Researcher: A lone tryptophan sits in a loop beside a helix of leucines and acidic residues, and a nanobody covers both. The target is a phosphopantetheine-binding protein from Terasakiella pusilla.

Target sequence: MTKQMTREEVTEFLFSKEWVPGVTLDESSLDKTFSEVGLDSLDLLNVIVEFEDELEIDIDINGEENISTLNNVIDLILRIQADPKIQQVG

Starting nanobody, numbered sequentially along the chain: QVQLQESGGGLVQAGGSLRLSCAASGNISSIPVVGWYRQAPGKEREFVAAIDRRGRTFYADSVKGRFTISRDNAKNTVYLQMNSLKPEDTAVYYCASDYRKYWGQGTQVTVSS

Modelled complex:
Amino acid sequence: MTKQMTREEVTEFLFSKEWVPGVTLDESSLDKTFSEVGLDSLDLLNVIVEFEDELEIDIDINGEENISTLNNVIDLILRIQADPKIQQVG
Amino acid sequence: QVQLQESGGGLVQAGGSLRLSCAASGNISSIPVVGWYRQAPGKEREFVAAIDRRGRTFYADSVKGRFTISRDNAKNTVYLQMNSLKPEDTAVYYCASDYRKYWGQGTQVTVSS
Repeated sequence: MTKQMTREEVTEFLFSKEWVPGVTLDESSLDKTFSEVGLDSLDLLNVIVEFEDELEIDIDINGEENISTLNNVIDLILRIQADPKIQQVG
Repeated sequence: QVQLQESGGGLVQAGGSLRLSCAASGNISSIPVVGWYRQAPGKEREFVAAIDRRGRTFYADSVKGRFTISRDNAKNTVYLQMNSLKPEDTAVYYCASDYRKYWGQGTQVTVSS
């Protein structure tokens, strides 16, 4: 079944996980760049893969510009799950 | 409980090529993301490239166009093809998985001018 998350739920999911040992995310992290919070491109890929699994959708970030903060990732997740095409992910 | 083992490092002239391998043990097909990092003496470890189990790839700007990450599911191995090597690529190269929790022991790459 297709899952959907509110912005609050997406944000709480991000805060609930330890994406890198020793890095803690909170509200102050949302508008900082990944580098400023201690995350790199592999960590971004891990985040995307986890949301793909949780929401049972495909998220293609290779064509996305300006994915540099956690708020940008949250916006992307919310946009993709609202796209009619996400309902075709098996 | 994934164990990672790097190989393929060595000494190479500037402009040359090397292919690094990251062989995984344990539950092989279930590794969702593997990445390559490198660390030069006295510097912080830095991201080089990553690949997921769907084949999507990401590269640091400093290596884009010169390095290619790939995976061979049959051999349970991730490769880093390094072309047009420069002296600044000299470092110990590590592969990592599971949210950067598991690391290999590293393989030395030395690029001479």

Modeller: Every structure and binding effect here is a computed prediction, not a measurement.

Researcher: If I introduce G35Y/R54G/F58Y, does binding go down?

Modeller: Yes, predicted binding drops sharply, with no reliable pose. The mutant adds bulk at CDR1's G35 near target L42, removes CDR2's salt bridges from R54 to target E52 and D58, and adds a hydroxyl where F58 meets target L45. Any could be responsible.

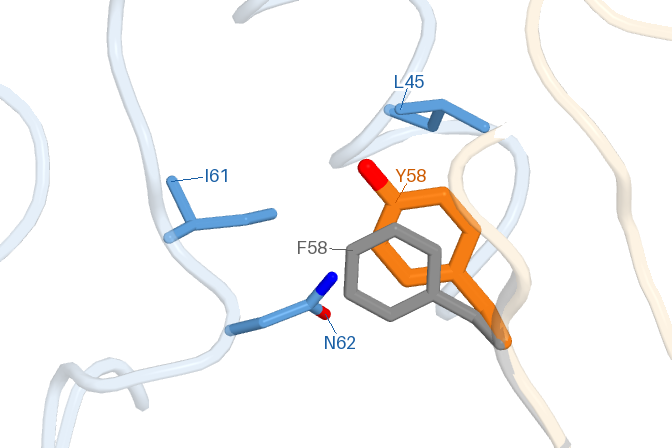
F58Y overlaid on the earlier pose near target L45, I61 and N62, with the old side chain gray, the new orange and target residues blue. The close-ups each come from a single predicted structure, whose polar contacts are dashed; the text goes by what most predictions agree on, which may be fewer bonds.

Researcher: Is binding diminished in the Y99R mutant?

Modeller: No, it is predicted to be about the same. In CDR3, arginine keeps tyrosine's packing against target W19 and N46, but loses the hydrogen bond to E50 and nears the positive K17. Its long side chain apparently substitutes adequately. The starting design remains the current lead.

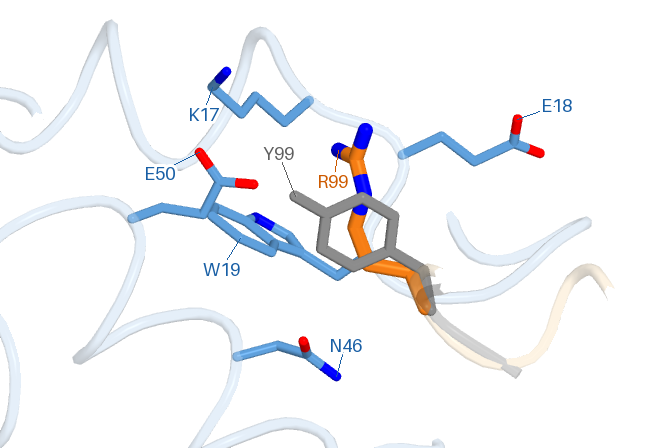
Y99R beside target K17, W19, N46 and E50.

Researcher: Does D52R hold onto the target as well as before?

Modeller: No, it is expected to hold less well. The CDR2 aspartate only grazes target V49. Arginine reaches target E52 and the I59 backbone, but binder R56 loses those same partners and shifts to target D60. The arginines may be competing.

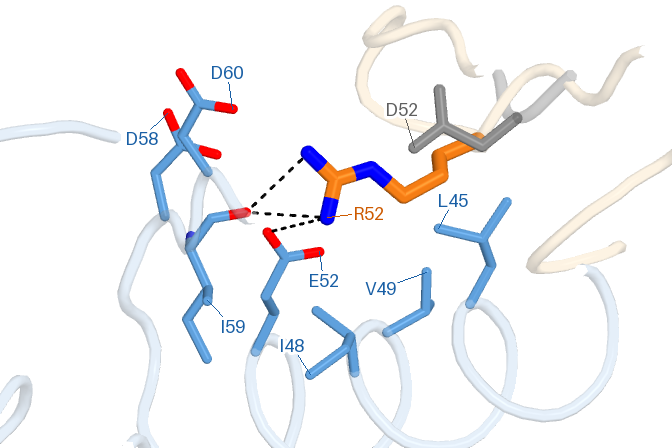
D52R near target V49, E52 and I59.

Researcher: V34I/D52N/Y99R: keep or toss?

Modeller: Either, as predicted binding hardly moves, so the current lead stays. Binder I34 still only brushes target L42, N52 rests on target V49, and R99 now pairs with target E50. Binder R56 again trades target E52 for D60, so gains and losses may cancel.

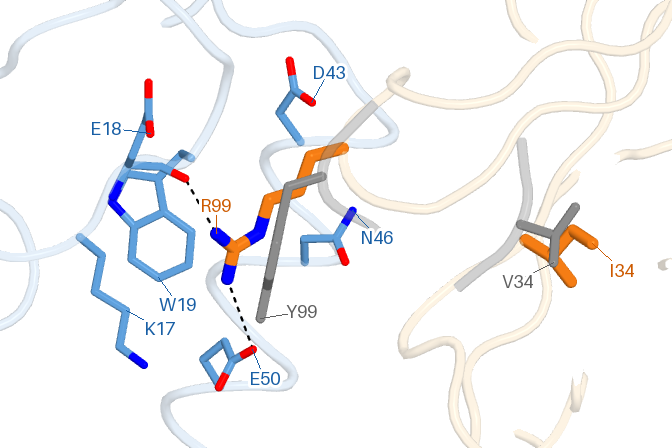
Y99R and V34I with target W19, N46 and E50.

Researcher: Tell me whether A50T gains or loses affinity.

Modeller: It gains a great deal of predicted affinity and becomes the current lead. The CDR2 alanine hardly reaches target L42 and L45, whereas threonine packs against both and S41. A slightly larger side chain probably fills a gap, even though framework Y37 and F47 lose packing on target L42.

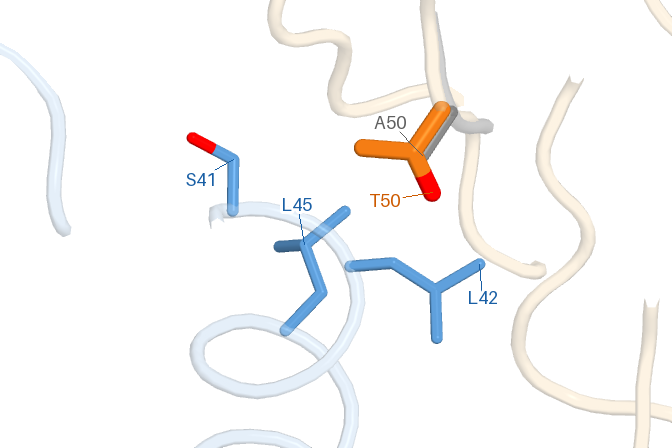
A50T against target S41, L42 and L45.

Researcher: If I add P32D/R56M/F58L, does binding go down?

Modeller: No, modelled binding goes up, and all three changes carry forward. Position 56 swaps polar bonds with target E52 and I59 for packing on L45, D60 and I61, while binder R54 takes over the I59 backbone bond. Binder L58 keeps phenylalanine's contacts. In CDR1, D32 gives up proline's packing on target V49 and sits near the like-charged D53. Methionine plausibly suits the hydrophobic patch, but its share isn't isolated.

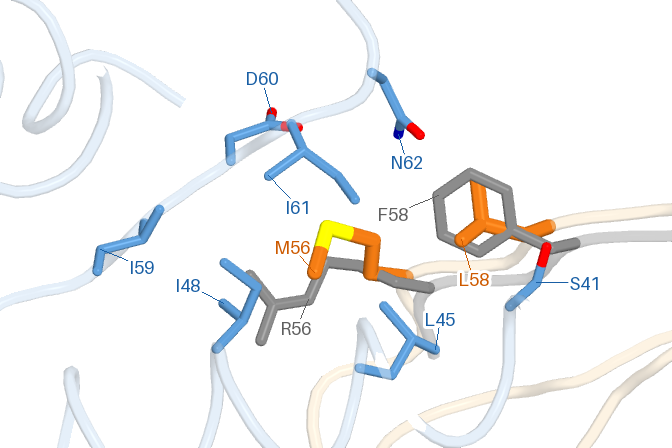
R56M and F58L near target S41, L45, D60 and I61.

Researcher: Is binding diminished in T50A/R54K/M56R?

Modeller: Yes, the prediction is weaker. Binder A50 packs only on target L42, and R56 returns to polar contacts at the expense of L45 and I61. Binder K54 still bridges to target E52. Lost packing is the likely cost, consistent with the earlier threonine result.

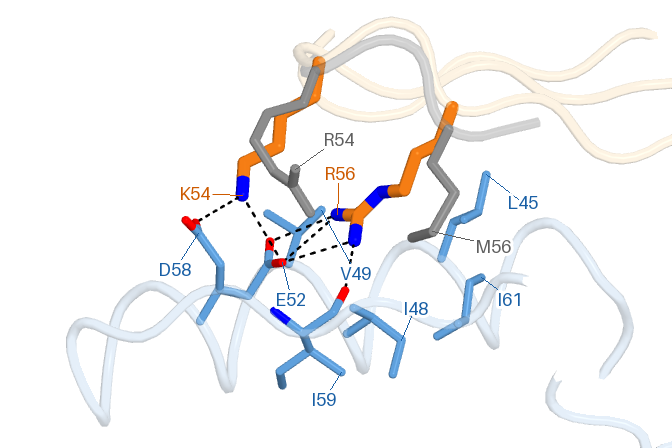
M56R and R54K near target L45, E52, D58 and I59.

Researcher: Does T50V/L58Y/R100S hold on as well as the current lead?

Modeller: No, it is predicted to hold far less well, and no convincing complex forms. Serine cannot reproduce the salt bridges from CDR3's R100 to target D40 and D43. Position 50 also loses its hydroxyl and 58 grows, so the blame can't be assigned.

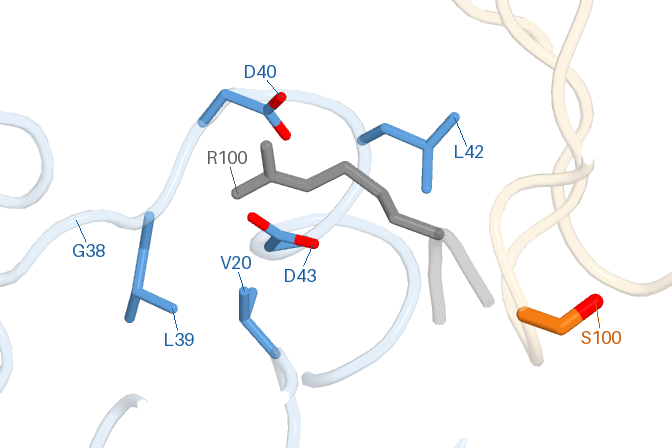
R100S near target V20, D40 and D43.

Researcher: D32N/I51P/Y99W: keep or toss?

Modeller: Toss; computed binding worsens greatly, leaving the pose uncertain. Asparagine should ease repulsion from target D53, but proline may distort the CDR2 strand beside binder T50, and tryptophan may crowd target W19 and N46.

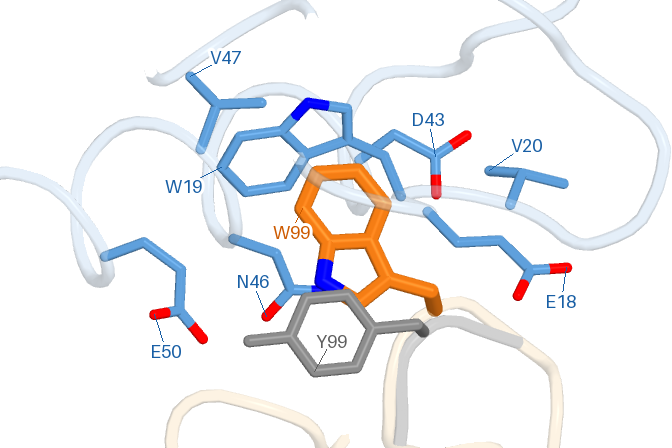
Y99W near target W19, N46 and E50.

Researcher: Does V33Q/V34R/L58I gain or lose affinity?

Modeller: It loses heavily in the prediction, with no dependable pose. CDR1's V33 lies against target L42, L45, N46 and V49, a largely greasy surface that may not suit glutamine. Charge at 34 could disturb the nanobody's fold, and isoleucine reshapes the contact at 58.

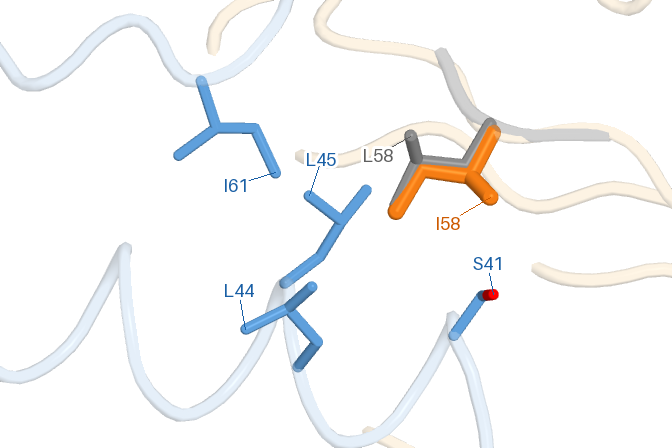
L58I overlaid on the earlier pose near target S41, L44, L45 and I61.

Researcher: If I introduce L58R/Y99L/R100I, does binding go down?

Modeller: Yes, it is expected to fall steeply, and the nanobody has no clear placement. The changes put charge beside target L45 and I61 while removing polar partners for D40, D43 and E50, which plausibly mismatches both regions.

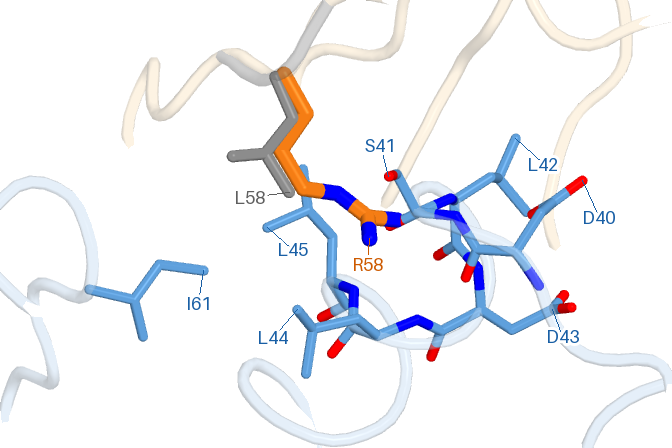
L58R overlaid on the earlier pose near target S41, L45 and I61.

Researcher: Is binding diminished in I31L/D98E/K101E?

Modeller: No, predicted binding is enhanced, making this the current lead. In CDR3, the longer E98 reaches target N46, where aspartate had no stable contact. Positions 31 and 101 make no lasting contact before or after. Elsewhere, binder Y37 regains target L42 and binder L58 adds target L44. Better packing may explain the gain, but no single change can claim it.

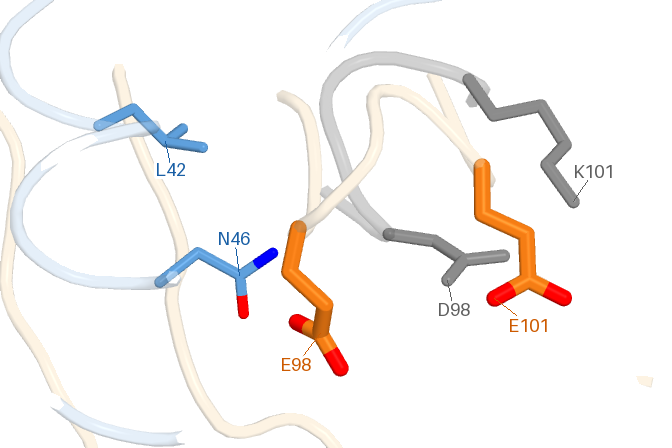
D98E and K101E with target L42 and N46.

Researcher: Does L58W hold on as well?

Modeller: No, its modelled hold is much weaker. Tryptophan keeps leucine's contacts with target S41, L44 and I61 but loses L45. Since phenylalanine and leucine both reach L45, the larger ring probably fits this spot poorly.

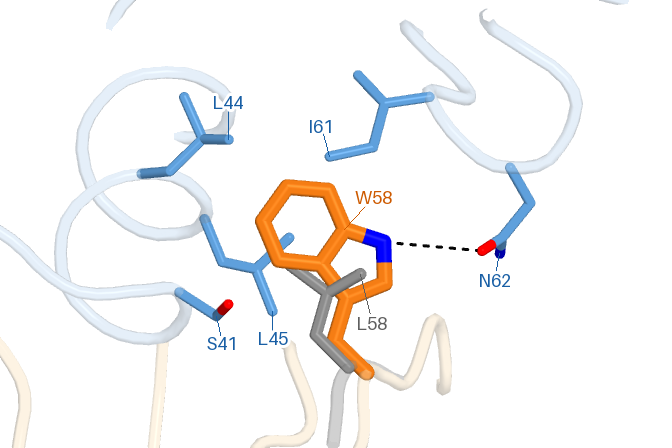
L58W among target S41, L44, L45 and I61.

Researcher: V33Y/R54H/E98F: keep or toss?

Modeller: Toss; predicted binding is far worse, with no trustworthy pose. Large rings replace binder V33 and E98, both against target N46, and may crowd the helix. Mostly neutral histidine is also a poor substitute in the salt bridge to target E52.

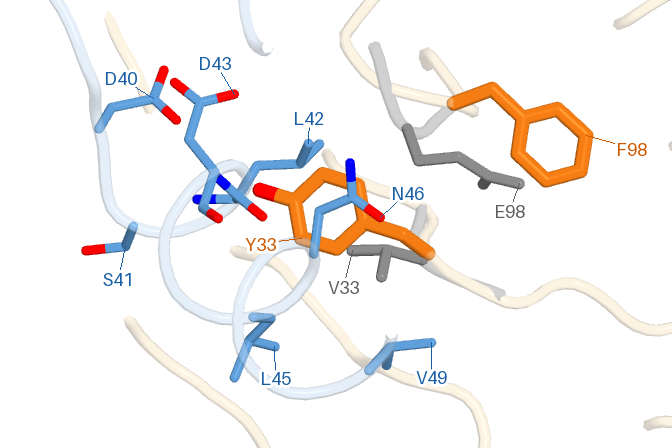
V33Y and E98F overlaid on the earlier pose near target L42, L45 and N46.

Researcher: Tell me whether T50R/D52E/Y99D gains or loses affinity.

Modeller: It loses much of its predicted affinity and finds no settled pose. Arginine may overfill threonine's niche at target L42 and L45, while the acids at binder 52 and 99 would face target E52 and E50, inviting repulsion.

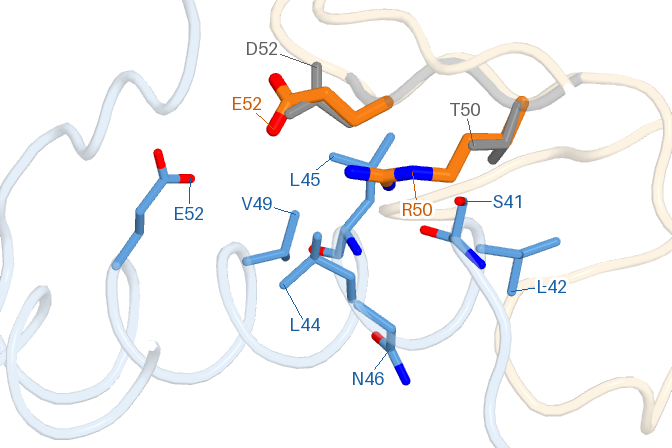
T50R and D52E overlaid on the earlier pose near target L42, L45, V49 and E52.

Researcher: If I introduce Y99M, does binding go down?

Modeller: Yes, it drops in the prediction. Methionine keeps target W19 but loses N46 and the E50 hydrogen bond. Arginine was tolerated in the starting design without that bond, so reaching N46 may matter more.

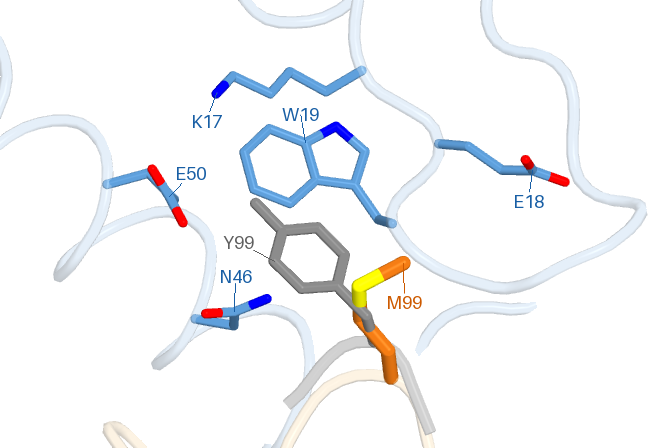
Y99M beside target W19, N46 and E50.

Researcher: Is binding diminished in G35T/R54F/M56V?

Modeller: Yes, severely by the prediction, and no pose is credible. Phenylalanine cannot form the salt bridge to target E52, valine may fall short of methionine's reach to target I61, and threonine adds bulk near target L42. Their effects can't be separated.

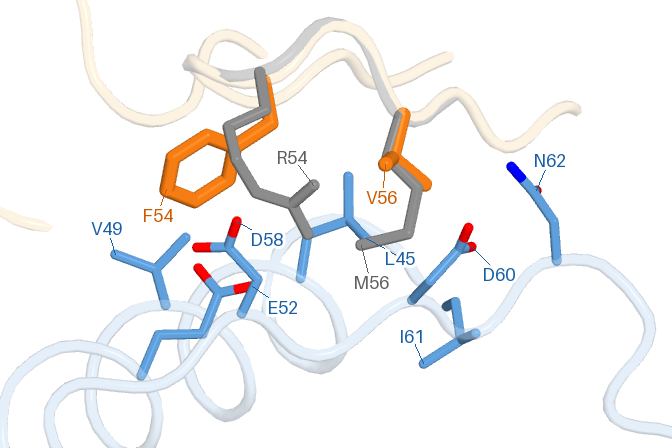
M56V and R54F overlaid on the earlier pose near target L45, E52, D58 and I61.

Researcher: Which design is best overall?

Modeller: The one carrying I31L/P32D/A50T/R56M/F58L/D98E/K101E, predicted to bind far better than the start, with a confidently modelled interface.

Final sequence: QVQLQESGGGLVQAGGSLRLSCAASGNISSLDVVGWYRQAPGKEREFVATIDRRGMTLYADSVKGRFTISRDNAKNTVYLQMNSLKPEDTAVYYCASEYREYWGQGTQVTVSS

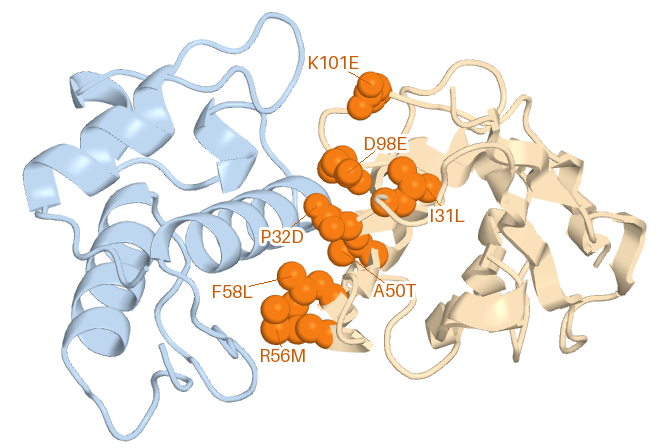
The final complex, with the target pale blue, the binder pale orange and side chains that differ from the start as orange spheres.

Researcher: What does this target want from a binder?

Modeller: The predictions favor close packing over target L42, L45 and I61, using modest side chains: binder V33, M56, L58 and especially T50, the only change to improve the design on its own. Framework Y37 and F47 border that patch at target D40 and S41.

Around it, they favor arginines facing acids, with binder R53 and R54 at target E52 and R100 at target D40 and D43. Position 99 appears to need a side chain spanning target W19 and N46, such as tyrosine or arginine.

They disfavor tryptophan at binder 58, methionine at 99 and an extra arginine at 52, despite the target's acidity. Bulk at 33 or 35 and loss of charge at 54 or 100 also look risky, though that evidence comes only from combined changes.